Interviewer: What chemical problem does this site pose for an antibody?

Designer: It is a mostly helical surface on PqqD, the peptide chaperone of pyrroloquinoline quinone biosynthesis, here from Pseudomonadota. Nonpolar side chains lie among aspartates and arginines, so a binder has to cover greasy surface while accommodating charges of both signs. All the structures and outcomes we discuss are computed predictions, with no experiment behind them.

Interviewer: The target sequence is: MKDKTRSRRRTVRLAAGHHLQRDPAGSGHLLISPTGSVQLNESAAAILALCDGTQTREEIVARIVRAKDDRLADDVRAFLDAARRRGWIVEG

The starting antibody Fv is: VH: QVQLVESGAEVKKPGSSVKVSCKASGGNFNKYPISWVRQAPGRGLEWMGRFYPLFNFANYAQNFPGRVTITADKSTSTVYMELRSLTSDDTAVYYCARGPSRSGMYVWGQGTMVTVSS VL: AIRMTQSPSTLSASVGDRVTITCRASQTIGNRLAWYQQKPGKAPKLLIYDASNLQSGVPSRFSGSGSGTEFTLTISSLQPDDFATYYCQQNYSVSLITFGQGTRLEIK

The two are predicted to dock like this:
Amino acid sequence: MKDKTRSRRRTVRLAAGHHLQRDPAGSGHLLISPTGSVQLNESAAAILALCDGTQTREEIVARIVRAKDDRLADDVRAFLDAARRRGWIVEG
Amino acid sequence: QVQLVESGAEVKKPGSSVKVSCKASGGNFNKYPISWVRQAPGRGLEWMGRFYPLFNFANYAQNFPGRVTITADKSTSTVYMELRSLTSDDTAVYYCARGPSRSGMYVWGQGTMVTVSS
Amino acid sequence: AIRMTQSPSTLSASVGDRVTITCRASQTIGNRLAWYQQKPGKAPKLLIYDASNLQSGVPSRFSGSGSGTEFTLTISSLQPDDFATYYCQQNYSVSLITFGQGTRLEIK
């Protein structure tokens, strides 16, 4: 006899009309949106690349914190909070 | 070893803007976020926002809707706080402060007095 | 935003007294609380982080305790240098930091 409990899974994805693109002029990245583009550094782009609809907020945090630096977890959470406020990502 | 040195005192008229700088020395600009905290005379501490050098990104307190911009120049290890549409209620000492996001701010600038008067 | 309420607002005490200042959060914040000391004309100084961890260089007469919504800062034997204003600060919400309103500790 097995008892399996399901919980609602809220994954993170880029908002409609948003996608990542390599900056053709440099080594960085752009977030392309309906209103234009935003230049991202490598660290910010790495987070948004994980916002593909398959991972929860905390799964993304865990994947970024692979270098055993616990202070990164809180910084990633703060980035995700601000990205949501700016309409770059949605949690569904 | 890390020190935060702020720009000098400012006297401003209502309706104008102020931009305070905070230079971090010690060579570890990307390590910890930098907050801006203000204190009106005789009043408590009020957090304004935090800049995250690792992501080149800022979060803002809800009490300053649309009035605060925090930016940085990595080449000079300097964080800037700009406060727009000043009123006399913005007269305060403005501090920058640094520490890990969850452990508290263990390094503080000396404070920048901003006086807003007609 | 998470509201932080300190009590008392003002506390009078004598050198040698044991002093306790409390801080209440409007929601659970785990152990994500810091305490600061501030003297007139000076920047705040971090005393305690993560509710109970003493910052380097802070005298051992200072201690912090609590979790969830209720926190205390204790000075076991008050010294002349300890008359100051004390602030608690939550950083559970890493994107929206808030401070308590402060507790002014005065000499009796």

How do we refer to their residues?

Designer: H: marks the heavy chain, L: the light chain, and target residues have no prefix. Numbering is sequential along each chain rather than by an antibody scheme. Each variant is compared with the parent, the best design so far.

Interviewer: What does L:V94->Y do in CDR-L3?

Designer: It is predicted to be neutral, so the parent keeps valine. Valine rests against D74 and A78, and tyrosine against R77 and A78. The ring seems to trade one neighbour for another.

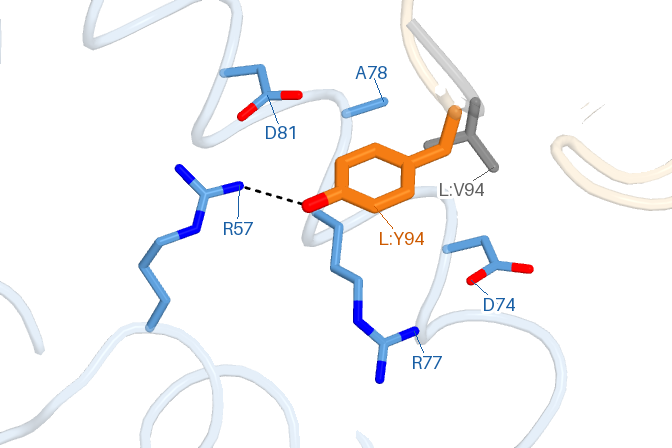
L:V94->Y is shown with R57, D74, R77, A78 and D81, the old side chain in gray, the new in orange and target residues in blue. Throughout, dashed lines are the polar contacts of just the one model drawn; the text goes by what most predictions agree on, which may be fewer bonds.

Interviewer: What about the charge reversal H:K31->E in CDR-H1?

Designer: Predicted binding is essentially unchanged, and lysine stays. Glutamate replaces a like-charge approach to R71 with a salt bridge. That looks favorable, so the contacts alone don't explain the result.

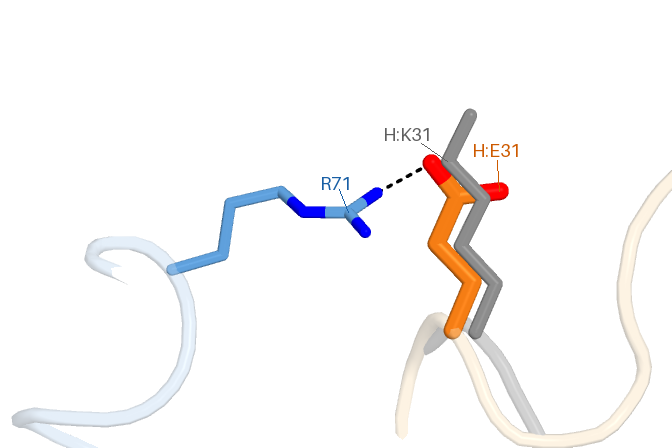
H:K31->E is shown with target R71.

Interviewer: And H:F55->Y in CDR-H2?

Designer: It scores about level with the parent and is not kept. Phenylalanine lies against S43, A44, I47, D75, V76 and F79, of which tyrosine retains S43, I47 and D75. Nearby, H:F57 gains A78 but leaves R86 and W88. Either ring apparently serves at H:55.

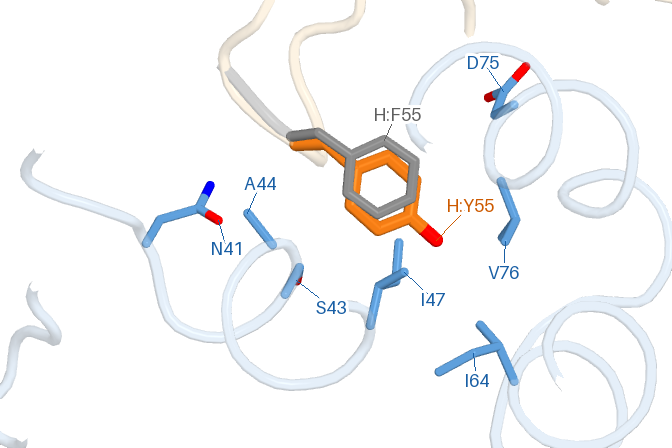
H:F55->Y is shown among target residues including S43, A44, I47, D75 and V76.

Interviewer: How does H:P100->W fare in CDR-H3?

Designer: The modelled interaction gets stronger, and this variant becomes the parent. Proline makes no consistent contact with the target, whereas tryptophan lies against R71. A broad indole suits the flat, charged end of an arginine, which may outweigh the loss of the salt bridge between H:R102 and D74.

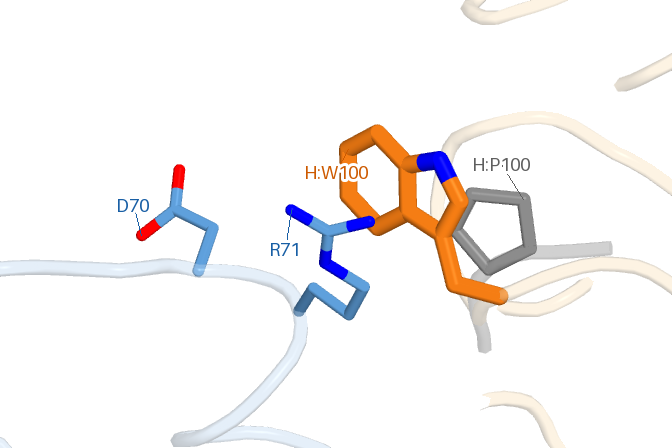
H:P100->W is shown with target D70 and R71.

Interviewer: What happens next door with H:S101->H?

Designer: The predicted effect is negative, so serine stays. Serine both touches D74 and hydrogen bonds to it, while histidine keeps only the touch. A short hydroxyl probably meets this carboxylate at a better distance.

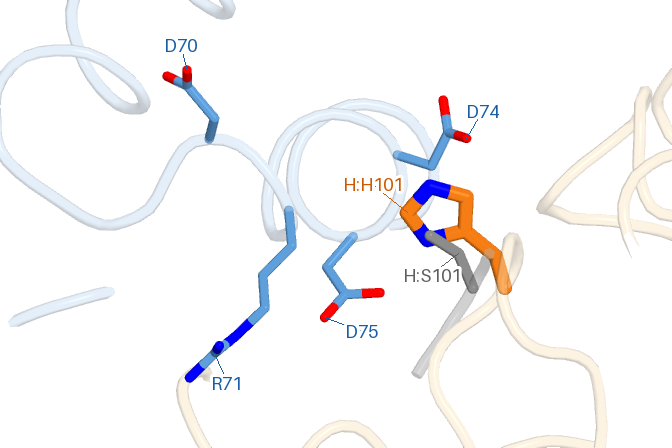
H:S101->H is shown with target D70, R71, D74 and D75.

Interviewer: What does L:V94->Y do on the current parent?

Designer: Here it is predicted to be beneficial and is carried forward. Tyrosine now adds R77 while keeping both D74 and A78, although H:N59 loses its hydrogen bond to R85. Only H:W100 distinguishes this variant from the earlier, neutral one, which suggests that the heavy-chain loop influences how the light chain meets the target.

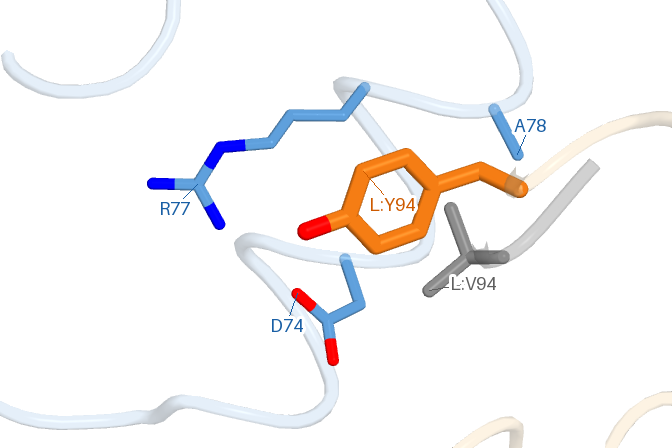
L:V94->Y is shown with target D74, R77 and A78.

Interviewer: And H:P33->R in CDR-H1?

Designer: It scores above the parent and replaces it. Proline only grazes D75, but arginine forms a salt bridge with it, plausibly because it has both the reach and the opposite charge. Elsewhere, L:Y94 gains a hydrogen bond to R57, and H:Y32 comes away from R71.

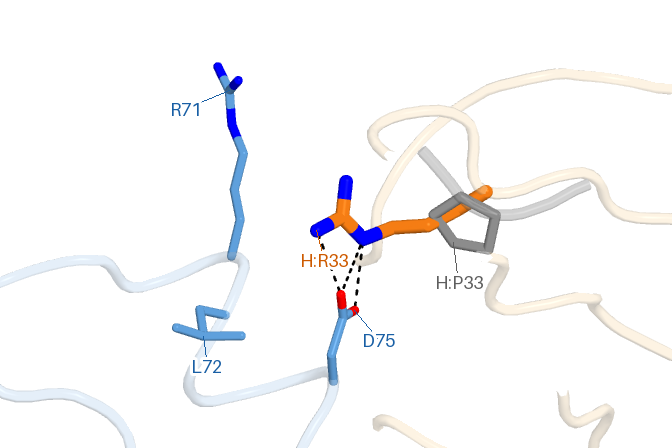
H:P33->R is shown with target R71, L72 and D75.

Interviewer: What follows from H:F55->S?

Designer: Predicted binding is sharply reduced, and the mutation is dropped. In this parent the ring contacts S43, I47, L72, D75 and V76, whereas serine touches only F79. H:A58 also loses its backbone hydrogen bond to R86, and CDR-H3 loses packing against D70. Since tyrosine is tolerated in the starting design, the likely problem is missing bulk.

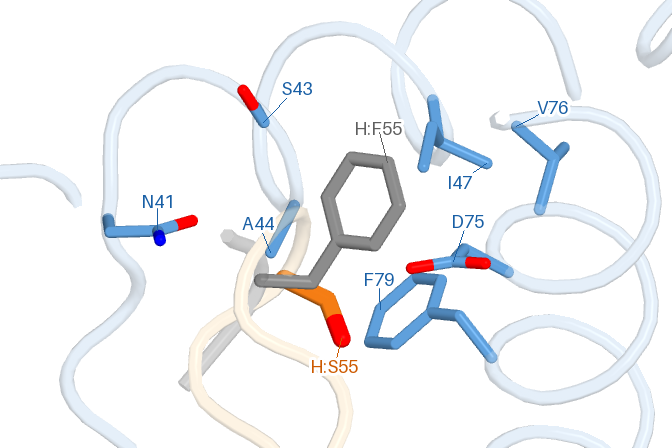
H:F55->S is shown among target residues including S43, I47, D75, V76 and F79.

Interviewer: How about H:R102->L in CDR-H3?

Designer: It scores far below the parent, so arginine remains. Arginine lies against D70 and forms a salt bridge with it, while leucine simply touches D74. The contact of H:W100 with D70 and the bond from L:Y94 to R57 also go. A hydrocarbon is presumably a poor partner for this acidic stretch.

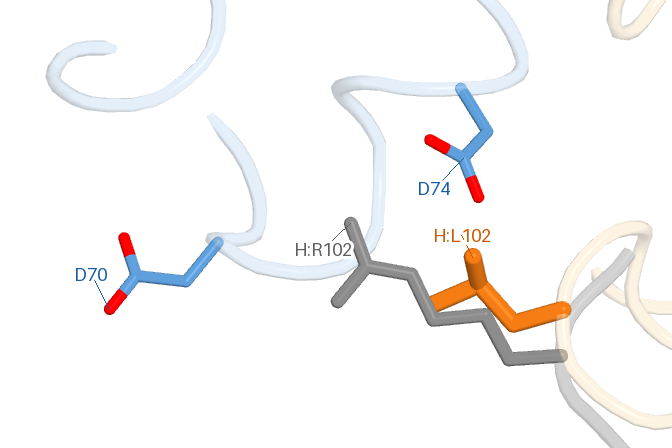
H:R102->L is shown with target D70 and D74.

Interviewer: What does H:F57->L do in CDR-H2?

Designer: The modelled interaction gets much weaker, and the parent stands. Phenylalanine covers A78, F79 and A82. Leucine keeps F79 and reaches R86 but leaves both alanines, and L:S95 loses A78 too. Alanines leave a shallow surface on a helix, which a flat ring may cover better than a branched chain.

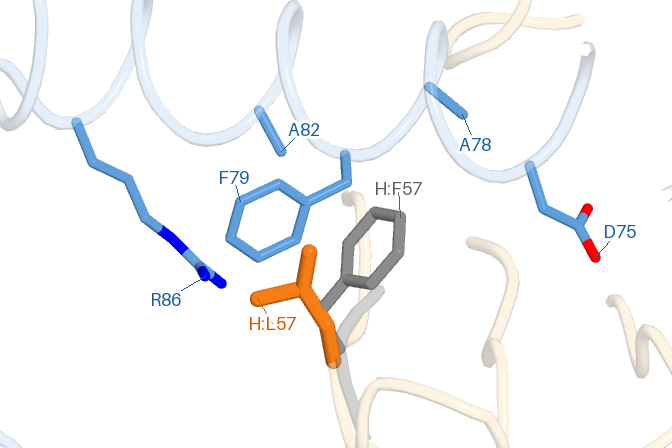
H:F57->L is shown with target D75, A78, F79, A82 and R86.

Interviewer: And L:S95->K in CDR-L3?

Designer: It is predicted to be strongly deleterious and is discarded. Serine sits against A78 and D81 and hydrogen bonds to D81. Lysine finds no lasting contact despite its complementary charge, and H:N59 loses its bond to the A78 backbone. The long side chain probably cannot fit where serine does.

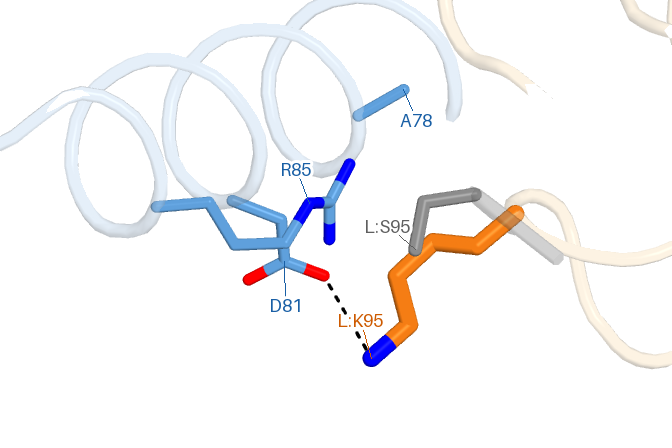
L:S95->K is shown with target A78, D81 and R85.

Interviewer: What about H:F57->Y?

Designer: The predicted effect is strongly negative, so phenylalanine stays. The prediction gives no reliable arrangement of the complex, so I cannot say what replaces the contacts with A78, F79 and A82. A hydroxyl might be hard to accommodate on that nonpolar patch, but this is conjecture.

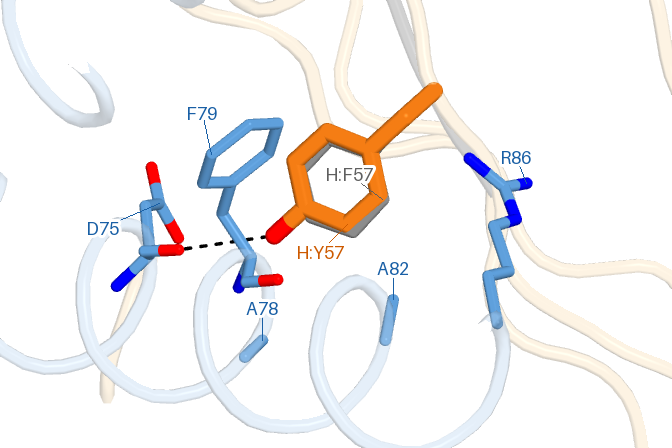
H:F57->Y is shown with target D75, A78, F79, A82 and R86.

Interviewer: How does H:L54->H fare in the same loop?

Designer: Predicted binding is improved, making this the new parent. The backbone hydrogen bond to N41 persists, and histidine adds contact with L72. Its neighbour H:F55 now reaches I64, though L:Y94 loses its bond to R57. The gain may come from the loop settling more snugly against nonpolar residues.

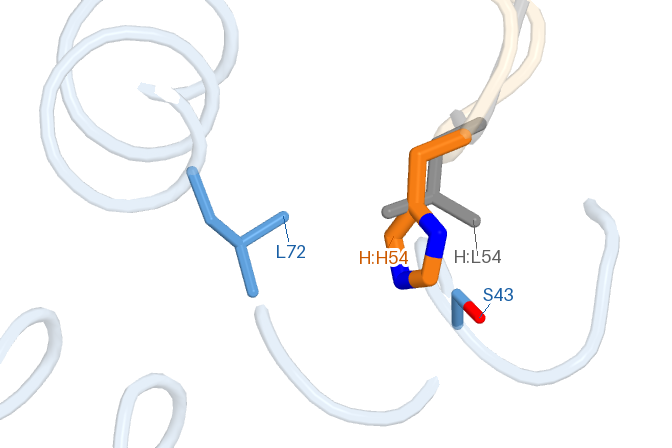
H:L54->H is shown with target S43 and L72.

Interviewer: What happens with H:S101->Y?

Designer: It scores below the parent and is not adopted. Tyrosine touches D74 without serine's hydrogen bond, and H:F55 loses I64. Histidine gives up the same bond, so the position seems to need a polar group held close to the backbone.

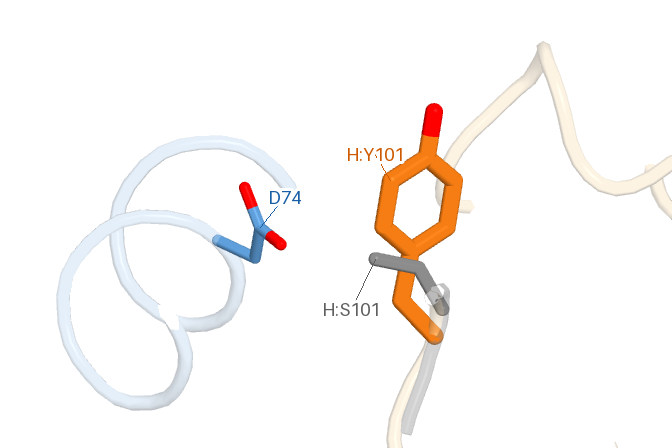
H:S101->Y is shown with target D74.

Interviewer: And H:F57->M?

Designer: Predicted binding is reduced, and phenylalanine is retained. Methionine keeps F79 and A82 and adds R86, but loses A78. The rest of the loop shifts as well: H:H54 hydrogen bonds to S43, and H:F55 exchanges I64 and L72 for F79. Keeping A82 may be why methionine costs less than leucine, although their parents differ.

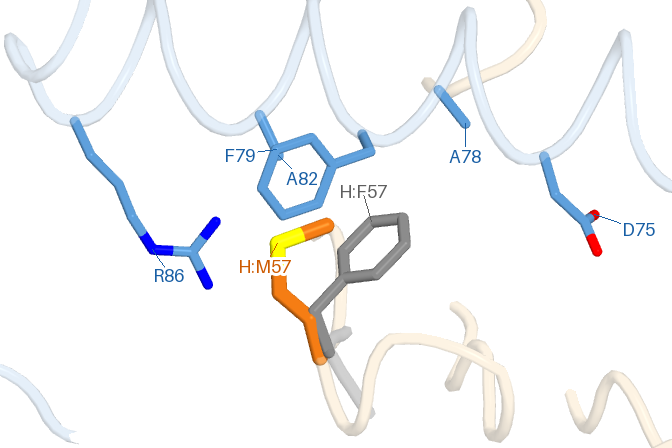
H:F57->M is shown with target D75, A78, F79, A82 and R86.

Interviewer: Which design comes out best overall?

Designer: The one carrying H:P33->R + H:L54->H + H:P100->W + L:V94->Y. It scores far above the starting design, and its interface is predicted with confidence.

Its sequence is: VH: QVQLVESGAEVKKPGSSVKVSCKASGGNFNKYRISWVRQAPGRGLEWMGRFYPHFNFANYAQNFPGRVTITADKSTSTVYMELRSLTSDDTAVYYCARGWSRSGMYVWGQGTMVTVSS VL: AIRMTQSPSTLSASVGDRVTITCRASQTIGNRLAWYQQKPGKAPKLLIYDASNLQSGVPSRFSGSGSGTEFTLTISSLQPDDFATYYCQQNYSYSLITFGQGTRLEIK

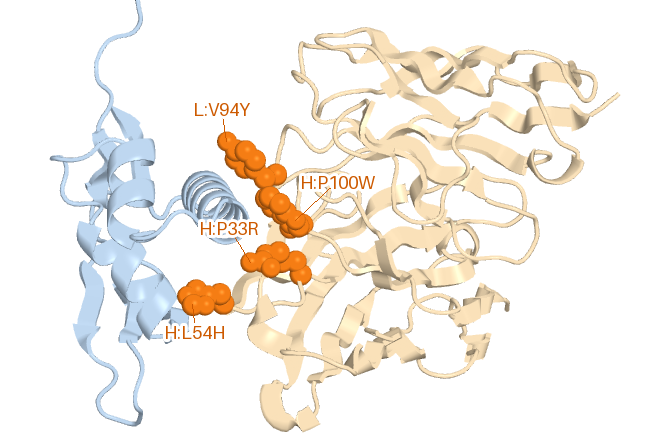
The whole final complex is shown with the target in pale blue, the binder in pale orange and the side chains that differ from the start as orange spheres.

Interviewer: What does this target want from a binder?

Designer: The predictions favor aromatic rings from CDR-H2 over the nonpolar surface. H:55 takes phenylalanine or tyrosine against I47 and its neighbours. H:57 is stricter, preferring phenylalanine across A78, F79 and A82 to leucine, methionine or even tyrosine. Further rings help around them: histidine at H:54 by L72, tryptophan at H:100 against R71 and, with that tryptophan present, tyrosine at L:94 across D74, R77 and A78.

For the aspartates, the predictions favor partners of suitable length. Arginine at H:33 pairs with D75, and arginine at H:102 with D70 and D74, while small serines at H:101 and L:95 hydrogen bond to D74 and D81 respectively. They argue against shrinking H:55 to serine, putting leucine at H:102, or replacing either serine with something bulky. Opposite charge alone is not enough, since glutamate at H:31 brings no predicted gain and lysine at L:95 a large predicted loss.